Engineer: The target is a PNPLA domain-containing protein from Pseudomonadota, possibly just one domain of it: MDELMPTKQRGLILGGGGVTGLAWEIGVLHGLLGAGVPLLEADEVIGTSAGAFAGAALLDPRGIAWAYERQLTGAASEISADFPPEVIGALTSILGDYADDPEEAGRQLGAFAIDARTTDTAARMAVVRERLATAEWPSGCLRMTAIDVRTGKLHLLDRASGVDIVDAAAASGAAPGIWPVVQTSETLWIDGGSVSVSNAQLASAFARCLVISPMTMNFSGASVQSQLDAFAATRSLLITPDPASSEAIGTNPFDADRRPGAAEAGYRQGLALAGEASAIWR

The starting design is a 67-residue minibinder: SKFLEAYGLNPDNLSDEEFREKIIEAFSELMNNGGSDEEFDELFDFLRDNGRDKYVRIFIPILFILS

Here is the predicted structure of the unmutated complex.
Amino acid sequence: MDELMPTKQRGLILGGGGVTGLAWEIGVLHGLLGAGVPLLEADEVIGTSAGAFAGAALLDPRGIAWAYERQLTGAASEISADFPPEVIGALTSILGDYADDPEEAGRQLGAFAIDARTTDTAARMAVVRERLATAEWPSGCLRMTAIDVRTGKLHLLDRASGVDIVDAAAASGAAPGIWPVVQTSETLWIDGGSVSVSNAQLASAFARCLVISPMTMNFSGASVQSQLDAFAATRSLLITPDPASSEAIGTNPFDADRRPGAAEAGYRQGLALAGEASAIWR
Amino acid sequence: SKFLEAYGLNPDNLSDEEFREKIIEAFSELMNNGGSDEEFDELFDFLRDNGRDKYVRIFIPILFILS
């Protein structure tokens, strides 16, 4: 009954999606912007995991086209992670058992992540730095999701948080049990997409919201679209991979050889969706 | 099917706990070895076809978060 109305006009929410999903998101952003959708007028760009890097790329002074070209040409530093059955089993149990209690899921994943043996922090940070390709927060409002391991609560890290952008991006992408937990000051962080894959629930803060998500389903089985359908006061468009984009992204999101094709498919999809996106954005 | 045979994924012959354990091992192995799209699709189709879609809902986002 006493629902809060949106306090901001335009939001852009960018979901998680791995290496191939990131390439696709950069492509979509490039296509939308190239077709004249004024994405840079967003009051906030909120990125989760891969989407944090996509948001940084969008708002980077070098422009989204520069980031797009890096997907077409880029060998990037990569490090292998181990995915032992005990890690996969723990993630499966926690996400299954706590599907309806996001803060408890976050606390359980955080507790697991703190005790997990992971890859070397310095090696992971080097990959994050190269992928992000900047050391500075942009002038636009970029926020990166991360979960505080102690409380299980979702936070939005930004320029005002006292955290440099590299640490914020690393925190947003710190998949529990796989990549190192990221510490900033007295807070320990895990990946902001660990419970809600896109954080589309954040759309309720905006009168108008574009959500770009490589993934369509949350761990609970609820769709990302259903999160948006809950907000009558928000006009929104959910952009997910069309069939050509899904084929280009592939099933294995770690396949770096798929980056050029995923970016190109995203670009074509962004051009095709520009009319719908403009209708929401204006 | 060669992948599924290697992991002994026959739900008729396994307790739910044993089946879960083998699914987790199969998924872990695909992730560690950089499994092909065909191998991931085979596992996910098998899980859907045998009433175990809950694992697909968890596994797909796990794959995508990890990059």

Where does it sit?

Analyst: Its helix 2 lies against target Phe83, Pro85 and Ile88, and helix 3 meets the target loop around Thr251. Helix 4 and the tail reach target Gly18, Ala175, Met215 and Phe219. These structures are models, so every binding effect is a prediction rather than a measurement.

Engineer: Is binding worse or better with the binder edits Met31 to Leu and Leu66 to Ile?

Analyst: Better, as predicted. In helix 2, Leu31 keeps target Phe83 and trades Phe254 for Ile88. In helix 4, Ile66 picks up that Phe254 while retaining Phe83, Ala175, Ile178 and a backbone hydrogen bond to Trp179. Branched side chains may fit this hydrophobic patch better, although binder Pro61 and Ile65 lose some packing. Neither edit can be credited alone, and both enter the running best.

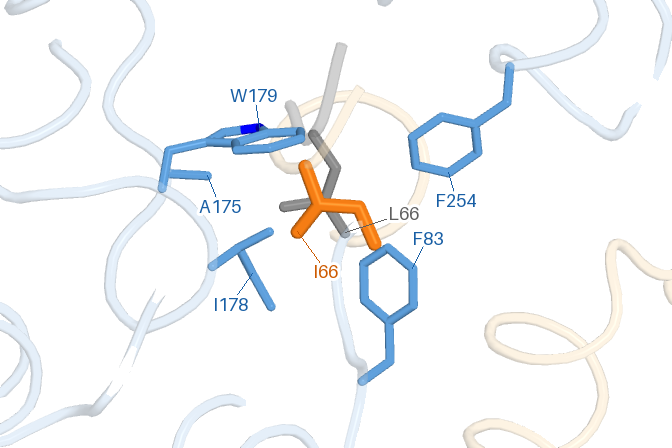
Leu66 to Ile near target Phe83, Ile178 and Phe254, with the old side chain gray, the new one orange and target residues blue. Here and below, any dashes link polar atoms that lie close in one sampled model; a bond that most other predictions lack is treated as absent in the text.

Engineer: After Leu31 to Met, Asp37 to Glu, Arg57 to Ile and Phe64 to Val, does binding go down?

Analyst: Yes, it goes down in the model. In helix 3, the longer Glu37 loses aspartate's hydrogen bonds to the backbone of target Thr251 and Asn252, and its salt bridge to Arg258. Val64 loses target Pro253 and the backbone bond to Gly18. Positions 31 and 57 change little, so those losses are the likelier causes.

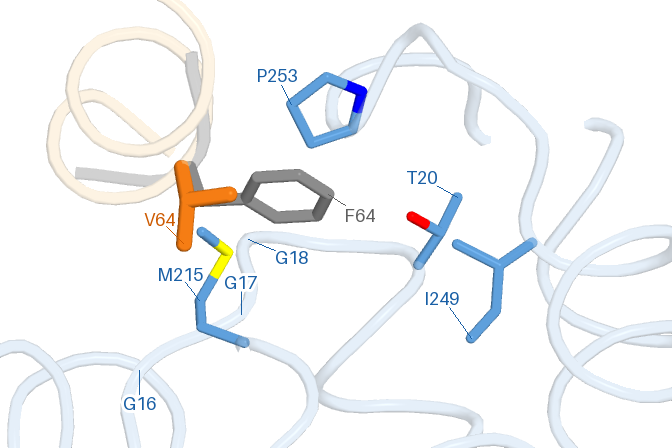
Phe64 to Val near target Gly17, Gly18, Met215 and Pro253.

Engineer: I'm weighing an order for Leu31 to Tyr, Asn32 to Leu, Asp41 to His and Ser67 to Thr. Is it better or worse than the running best?

Analyst: Worse; predicted binding drops sharply. Leu32 cannot make asparagine's hydrogen bond to the target's Phe83 backbone, and His41 loses the one to Thr251. Tyr31 gives up target Ile88, and the terminal Thr67 leaves Pro253 and Phe254. Both make new hydrogen bonds, which apparently do not compensate.

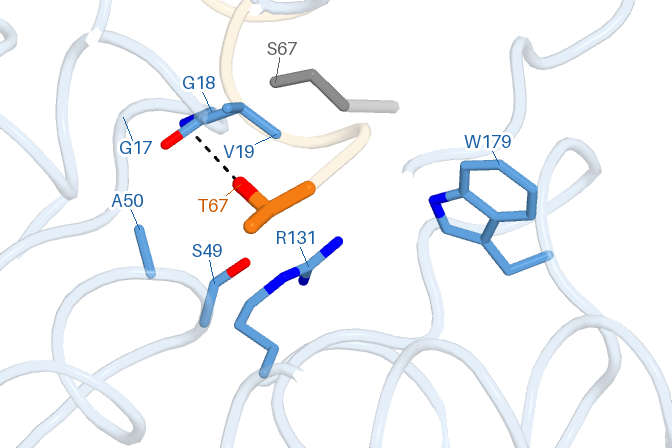
Ser67 to Thr near target Gly18, Ala50 and Arg131.

Engineer: Is the variant with Ser28 to Thr, Phe59 to Pro, Leu63 to Phe and Ile66 to Leu predicted to be the better binder?

Analyst: No, predicted far worse, with no reliable placement from which to read new contacts. Ser28 was hydrogen-bonded to target Phe83, and Leu63 rested on Pro253. Proline at 59 could disrupt helix 4, since it lacks a backbone NH, but that is an inference.

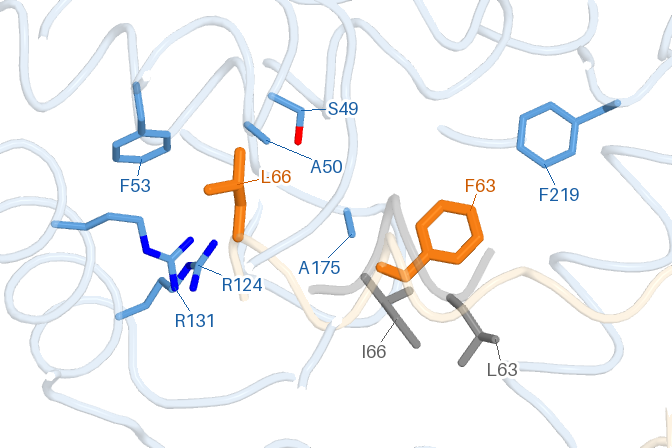
Ile66 to Leu and Leu63 to Phe, overlaid on the earlier design's pose, near target Ser49, Arg131, Ala175 and Phe219.

Engineer: Do Asn32 to Gln and Phe64 to Ala improve recognition of the target?

Analyst: No; predicted recognition is about the same, and the running best stays. The longer Gln32 stops packing against target Phe83 but hydrogen-bonds to the backbone of both Ala81 and Phe83. Ala64 keeps only target Met215, losing Gly17, Gly18 and Pro253. Either a gain offsets a loss, or the ring matters less than its contacts suggest.

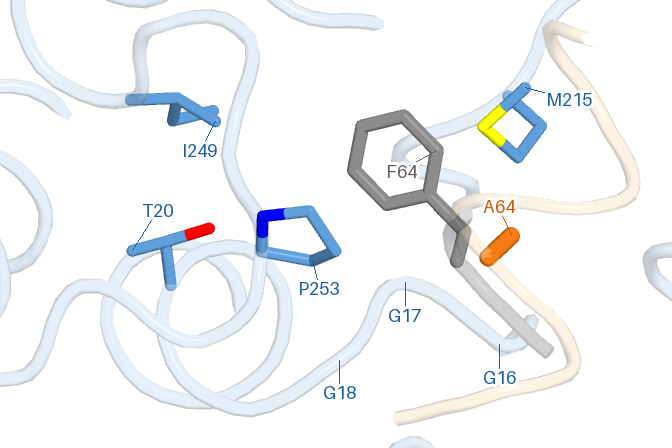
Phe64 to Ala near target Gly17, Met215 and Pro253.

Engineer: Would Phe40 to His with Arg57 to Val bind less well than the running best?

Analyst: Yes, less well by prediction. His40 still lies against target Thr251, and Val57, like the arginine, only grazes the loop around target Phe219. Nearby, binder Asp41 loses its bond to Thr251, while Asp37 gains one there but loses Gly250 and its bond to Asn252. The smaller, more polar ring may unsettle that network.

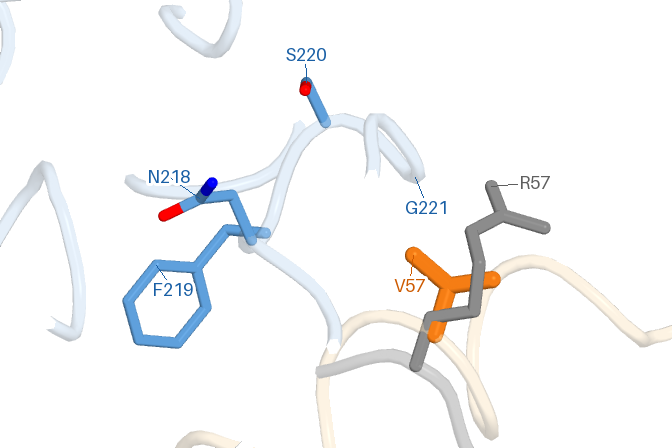
Arg57 to Val beside target Asn218, Phe219, Ser220 and Gly221.

Engineer: Is binding worse or better with Arg20 to Ala, Phe44 to Leu, Ile58 to Pro and Phe64 to Tyr?

Analyst: Much worse in the prediction, and the binder's position becomes uncertain. Alanine cannot supply Arg20's hydrogen bonds to target Gly89 and Ser93. Proline replaces a side chain resting on target Thr92 and may kink helix 4. The individual effects cannot be separated.

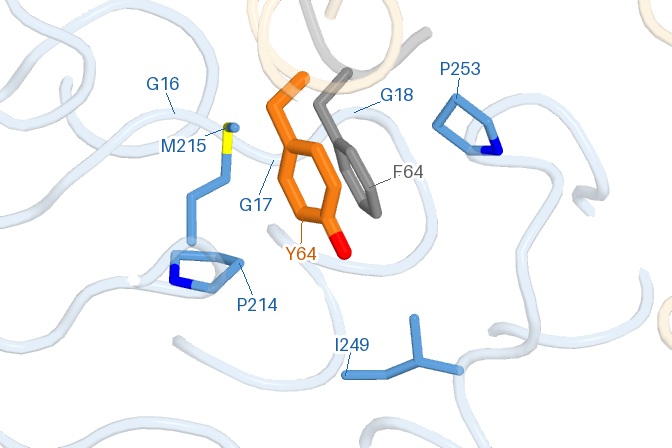
Phe64 to Tyr near target Gly17, Met215, Ile249 and Pro253.

Engineer: After Phe40 to His and Ile62 to Lys, does binding fall?

Analyst: Yes, predicted binding falls steeply, with no dependable pose. Ile62 in helix 4 sat against target Leu95, a hydrophobic neighbor that offers lysine's charge no partner. His40 appeared in a milder decline earlier, which points toward Lys62 without isolating it.

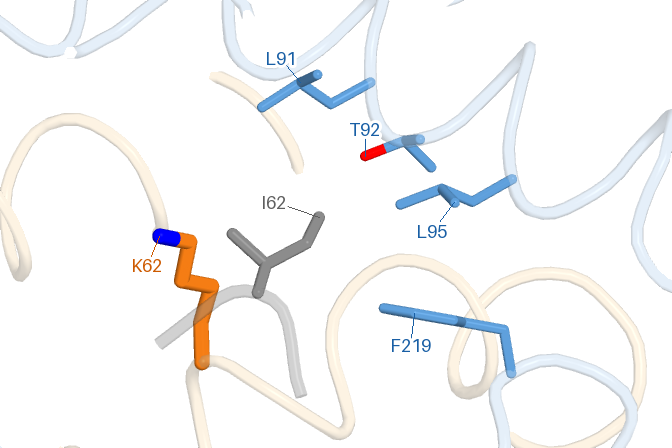
Ile62 to Lys, overlaid on the earlier design's pose, near target Leu91, Leu95 and Phe219.

Engineer: Suppose I order Ser28 to Trp, Asn32 to Phe, Asp37 to Lys and Ser67 to Tyr. Is that better or worse than the running best?

Analyst: Worse; modeled binding drops a long way. The aromatic rings add packing, Trp28 on target Pro84, Phe32 on Ala81 and Tyr67 on Val19. But Phe32 loses the hydrogen bond to target Phe83, and Lys37 loses aspartate's bonds while putting a positive charge near target Arg258. Binder Asp41 also lets go of Thr251. Added bulk seems a poor substitute for these polar contacts.

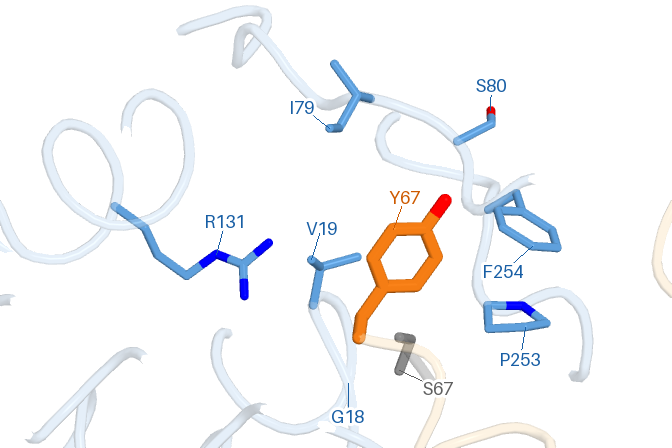
Ser67 to Tyr near target Gly18, Val19, Arg131 and Phe254.

Engineer: Is the variant with Arg20 to Ala, Phe40 to Ala, Phe44 to Val and Ile62 to Tyr predicted to bind better?

Analyst: No, predicted far worse, and no trustworthy arrangement emerges. It removes Arg20's hydrogen bonds and the helix 3 rings facing target Thr251, which may also support the binder's fold. Tyr62 might crowd target Leu95, though the models cannot confirm that.

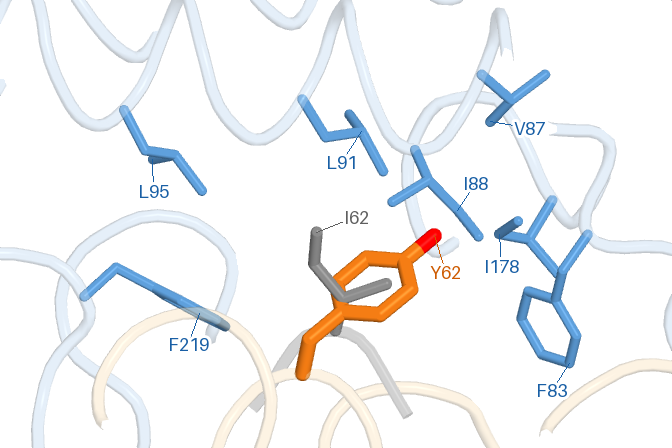
Ile62 to Tyr near target Ile88, Leu91, Leu95 and Phe219.

Engineer: Do Ile24 to Asp, Asp41 to Glu, Ile58 to Val and Leu63 to Phe improve recognition?

Analyst: No, computed recognition worsens greatly. Asp24 in helix 2 keeps target Pro85 but loses Ile88 and Gly89, plausibly because a carboxylate suits that nonpolar surface poorly. Binder Arg20 loses target Ser93, Leu31 loses Ile88, and Glu41 no longer bonds to Thr251. Val58 and Phe63 keep their partners.

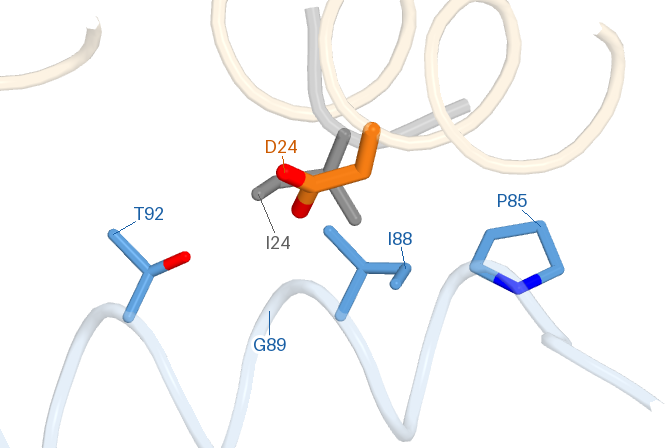
Ile24 to Asp near target Pro85, Ile88, Gly89 and Thr92.

Engineer: Would Glu25 to Asp, Arg57 to Ala, Phe59 to Val and Ser67 to Asp bind less well than the running best?

Analyst: Yes, far less well by prediction, with no settled pose. Glu25 touched target Pro85, and Ser67 nestled among Gly18, Pro253 and Phe254, where extra charge may be costly to bury. Arg57 and Phe59 made only glancing contact, so the cause remains unclear.

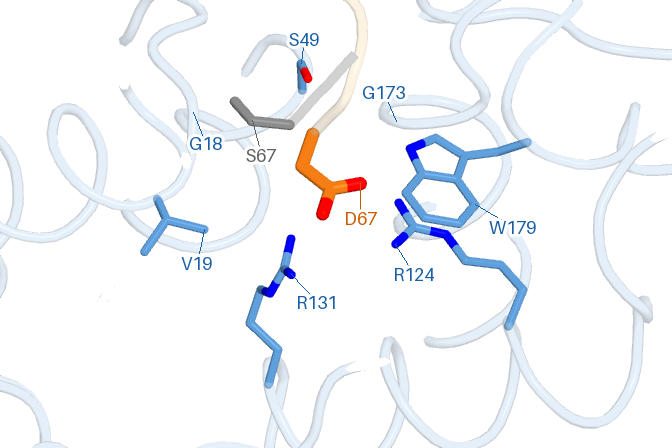
Ser67 to Asp, overlaid on the earlier design's pose, near target Gly18, Arg124 and Arg131.

Engineer: Is binding worse or better with Ile23 to Thr, Asn32 to Gln, Asp37 to Asn and Phe40 to Tyr?

Analyst: Better in the model, and these edits all join the running best. Gln32 again bonds to the backbone of target Ala81 and Phe83. Asn37 gives up the Arg258 salt bridge but keeps the bonds to the Thr251 and Asn252 backbone, suggesting that reach matters more than negative charge. Tyr40 adds packing on target Asn252. Position 23 has no steady target contact before or after. The credit belongs to the set.

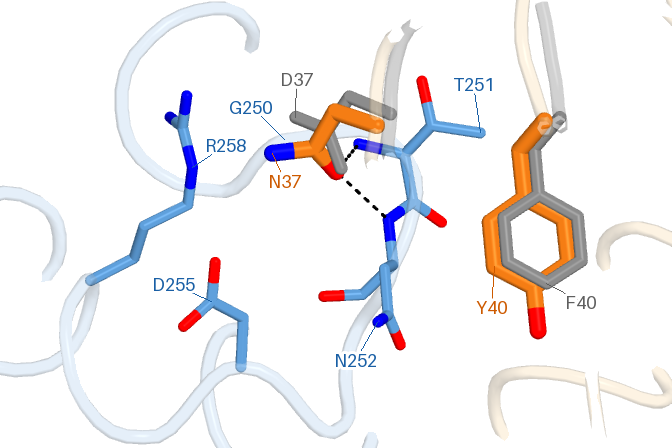
Asp37 to Asn and Phe40 to Tyr beside target Thr251, Asn252 and Arg258.

Engineer: After Arg20 to Lys, Phe59 to Tyr, Phe64 to Gln and Ile65 to Met, does binding go down?

Analyst: Yes, predicted binding declines. Lys20, shorter and lacking arginine's guanidinium group, loses the hydrogen bonds to target Gly89 and Ser93. Gln64 loses only target Ile249, while Met65 moves from Gly193 and Phe219 toward Ala175 and Asp191. Tyr59 gains packing on target Thr92, but binder Tyr40 and Phe44 slip off Thr251. The losses seem to outweigh the gains.

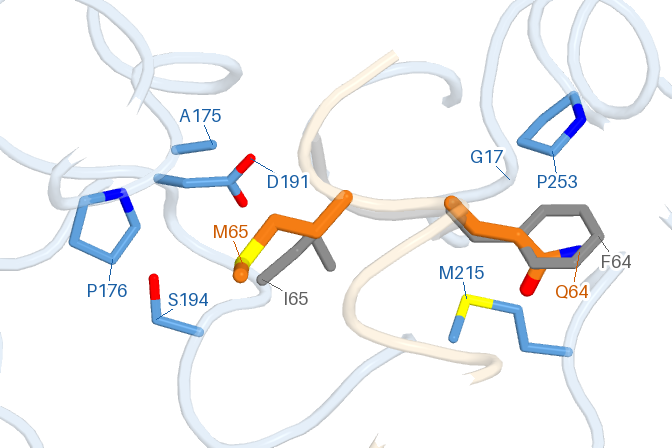
Phe64 to Gln and Ile65 to Met near target Gly17, Ala175, Asp191 and Met215.

Engineer: Before I order Leu31 to Glu with Arg57 to Val, is it better or worse than the running best?

Analyst: Worse; expected binding drops heavily, and the model cannot place the binder with confidence. Glutamate brings charge to where leucine met target Phe83 and Ile88. In this running best, Arg57 also hydrogen-bonds to the backbone of target Phe219 and Ser220, which valine's side chain cannot do. Either could contribute.

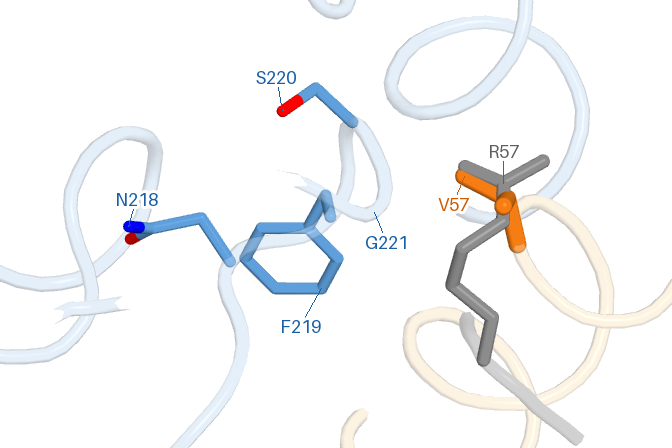
Arg57 to Val, overlaid on the earlier design's pose, near target Phe219, Ser220 and Gly221.

Engineer: Is the variant with Phe27 to Arg, Ile62 to Val, Leu63 to Ala and Phe64 to Lys predicted to be the better binder?

Analyst: No, predicted far worse, without a credible pose. Charges replace the rings on target Ile88 and Met215, and smaller side chains replace those on Leu95 and Pro253. Together they probably remove too much hydrophobic contact.

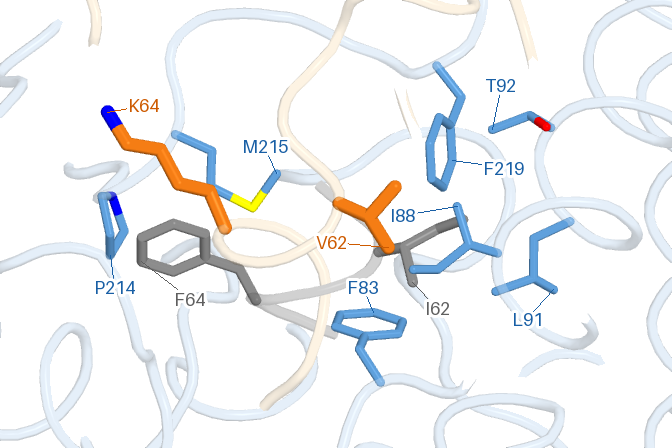
Phe64 to Lys and Ile62 to Val near target Leu91, Met215 and Phe219.

Engineer: Which design is best overall?

Analyst: The one carrying Ile23 to Thr, Met31 to Leu, Asn32 to Gln, Asp37 to Asn, Phe40 to Tyr and Leu66 to Ile. It has a confidently modeled interface and is predicted to bind better than the start: SKFLEAYGLNPDNLSDEEFREKTIEAFSELLQNGGSNEEYDELFDFLRDNGRDKYVRIFIPILFIIS

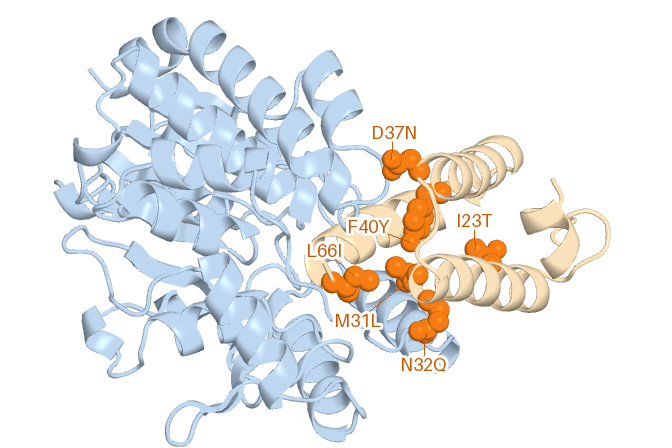
The whole final complex, with the target pale blue, the binder pale orange and side chains that differ from the start as orange spheres.

Engineer: What does this target want from a binder?

Analyst: The predictions favor hydrophobic binder residues Ile24, Phe27 and Leu31 against target Ile88, Ile62 against Leu95, and Ile66 among Phe83, Ile178 and Phe254. Binder Phe64 packs widely, yet alanine was tolerated there alongside Gln32.

They also favor polar side chains of the right reach: binder Arg20 for target Gly89 and Ser93, Ser28 and Gln32 for the backbone around Phe83, and Arg57 for the Phe219 loop. At the target's Thr251 loop, they favor binder Asn37 or Asp37, with Asp41 and Tyr40 or Phe40.

Every step changed several residues, so the cautions are inferences. The predictions argue against charge on the hydrophobic patches, proline at 58 or 59, longer side chains at 37, replacing the small Ser67, and trading hydrogen bonds for bulk.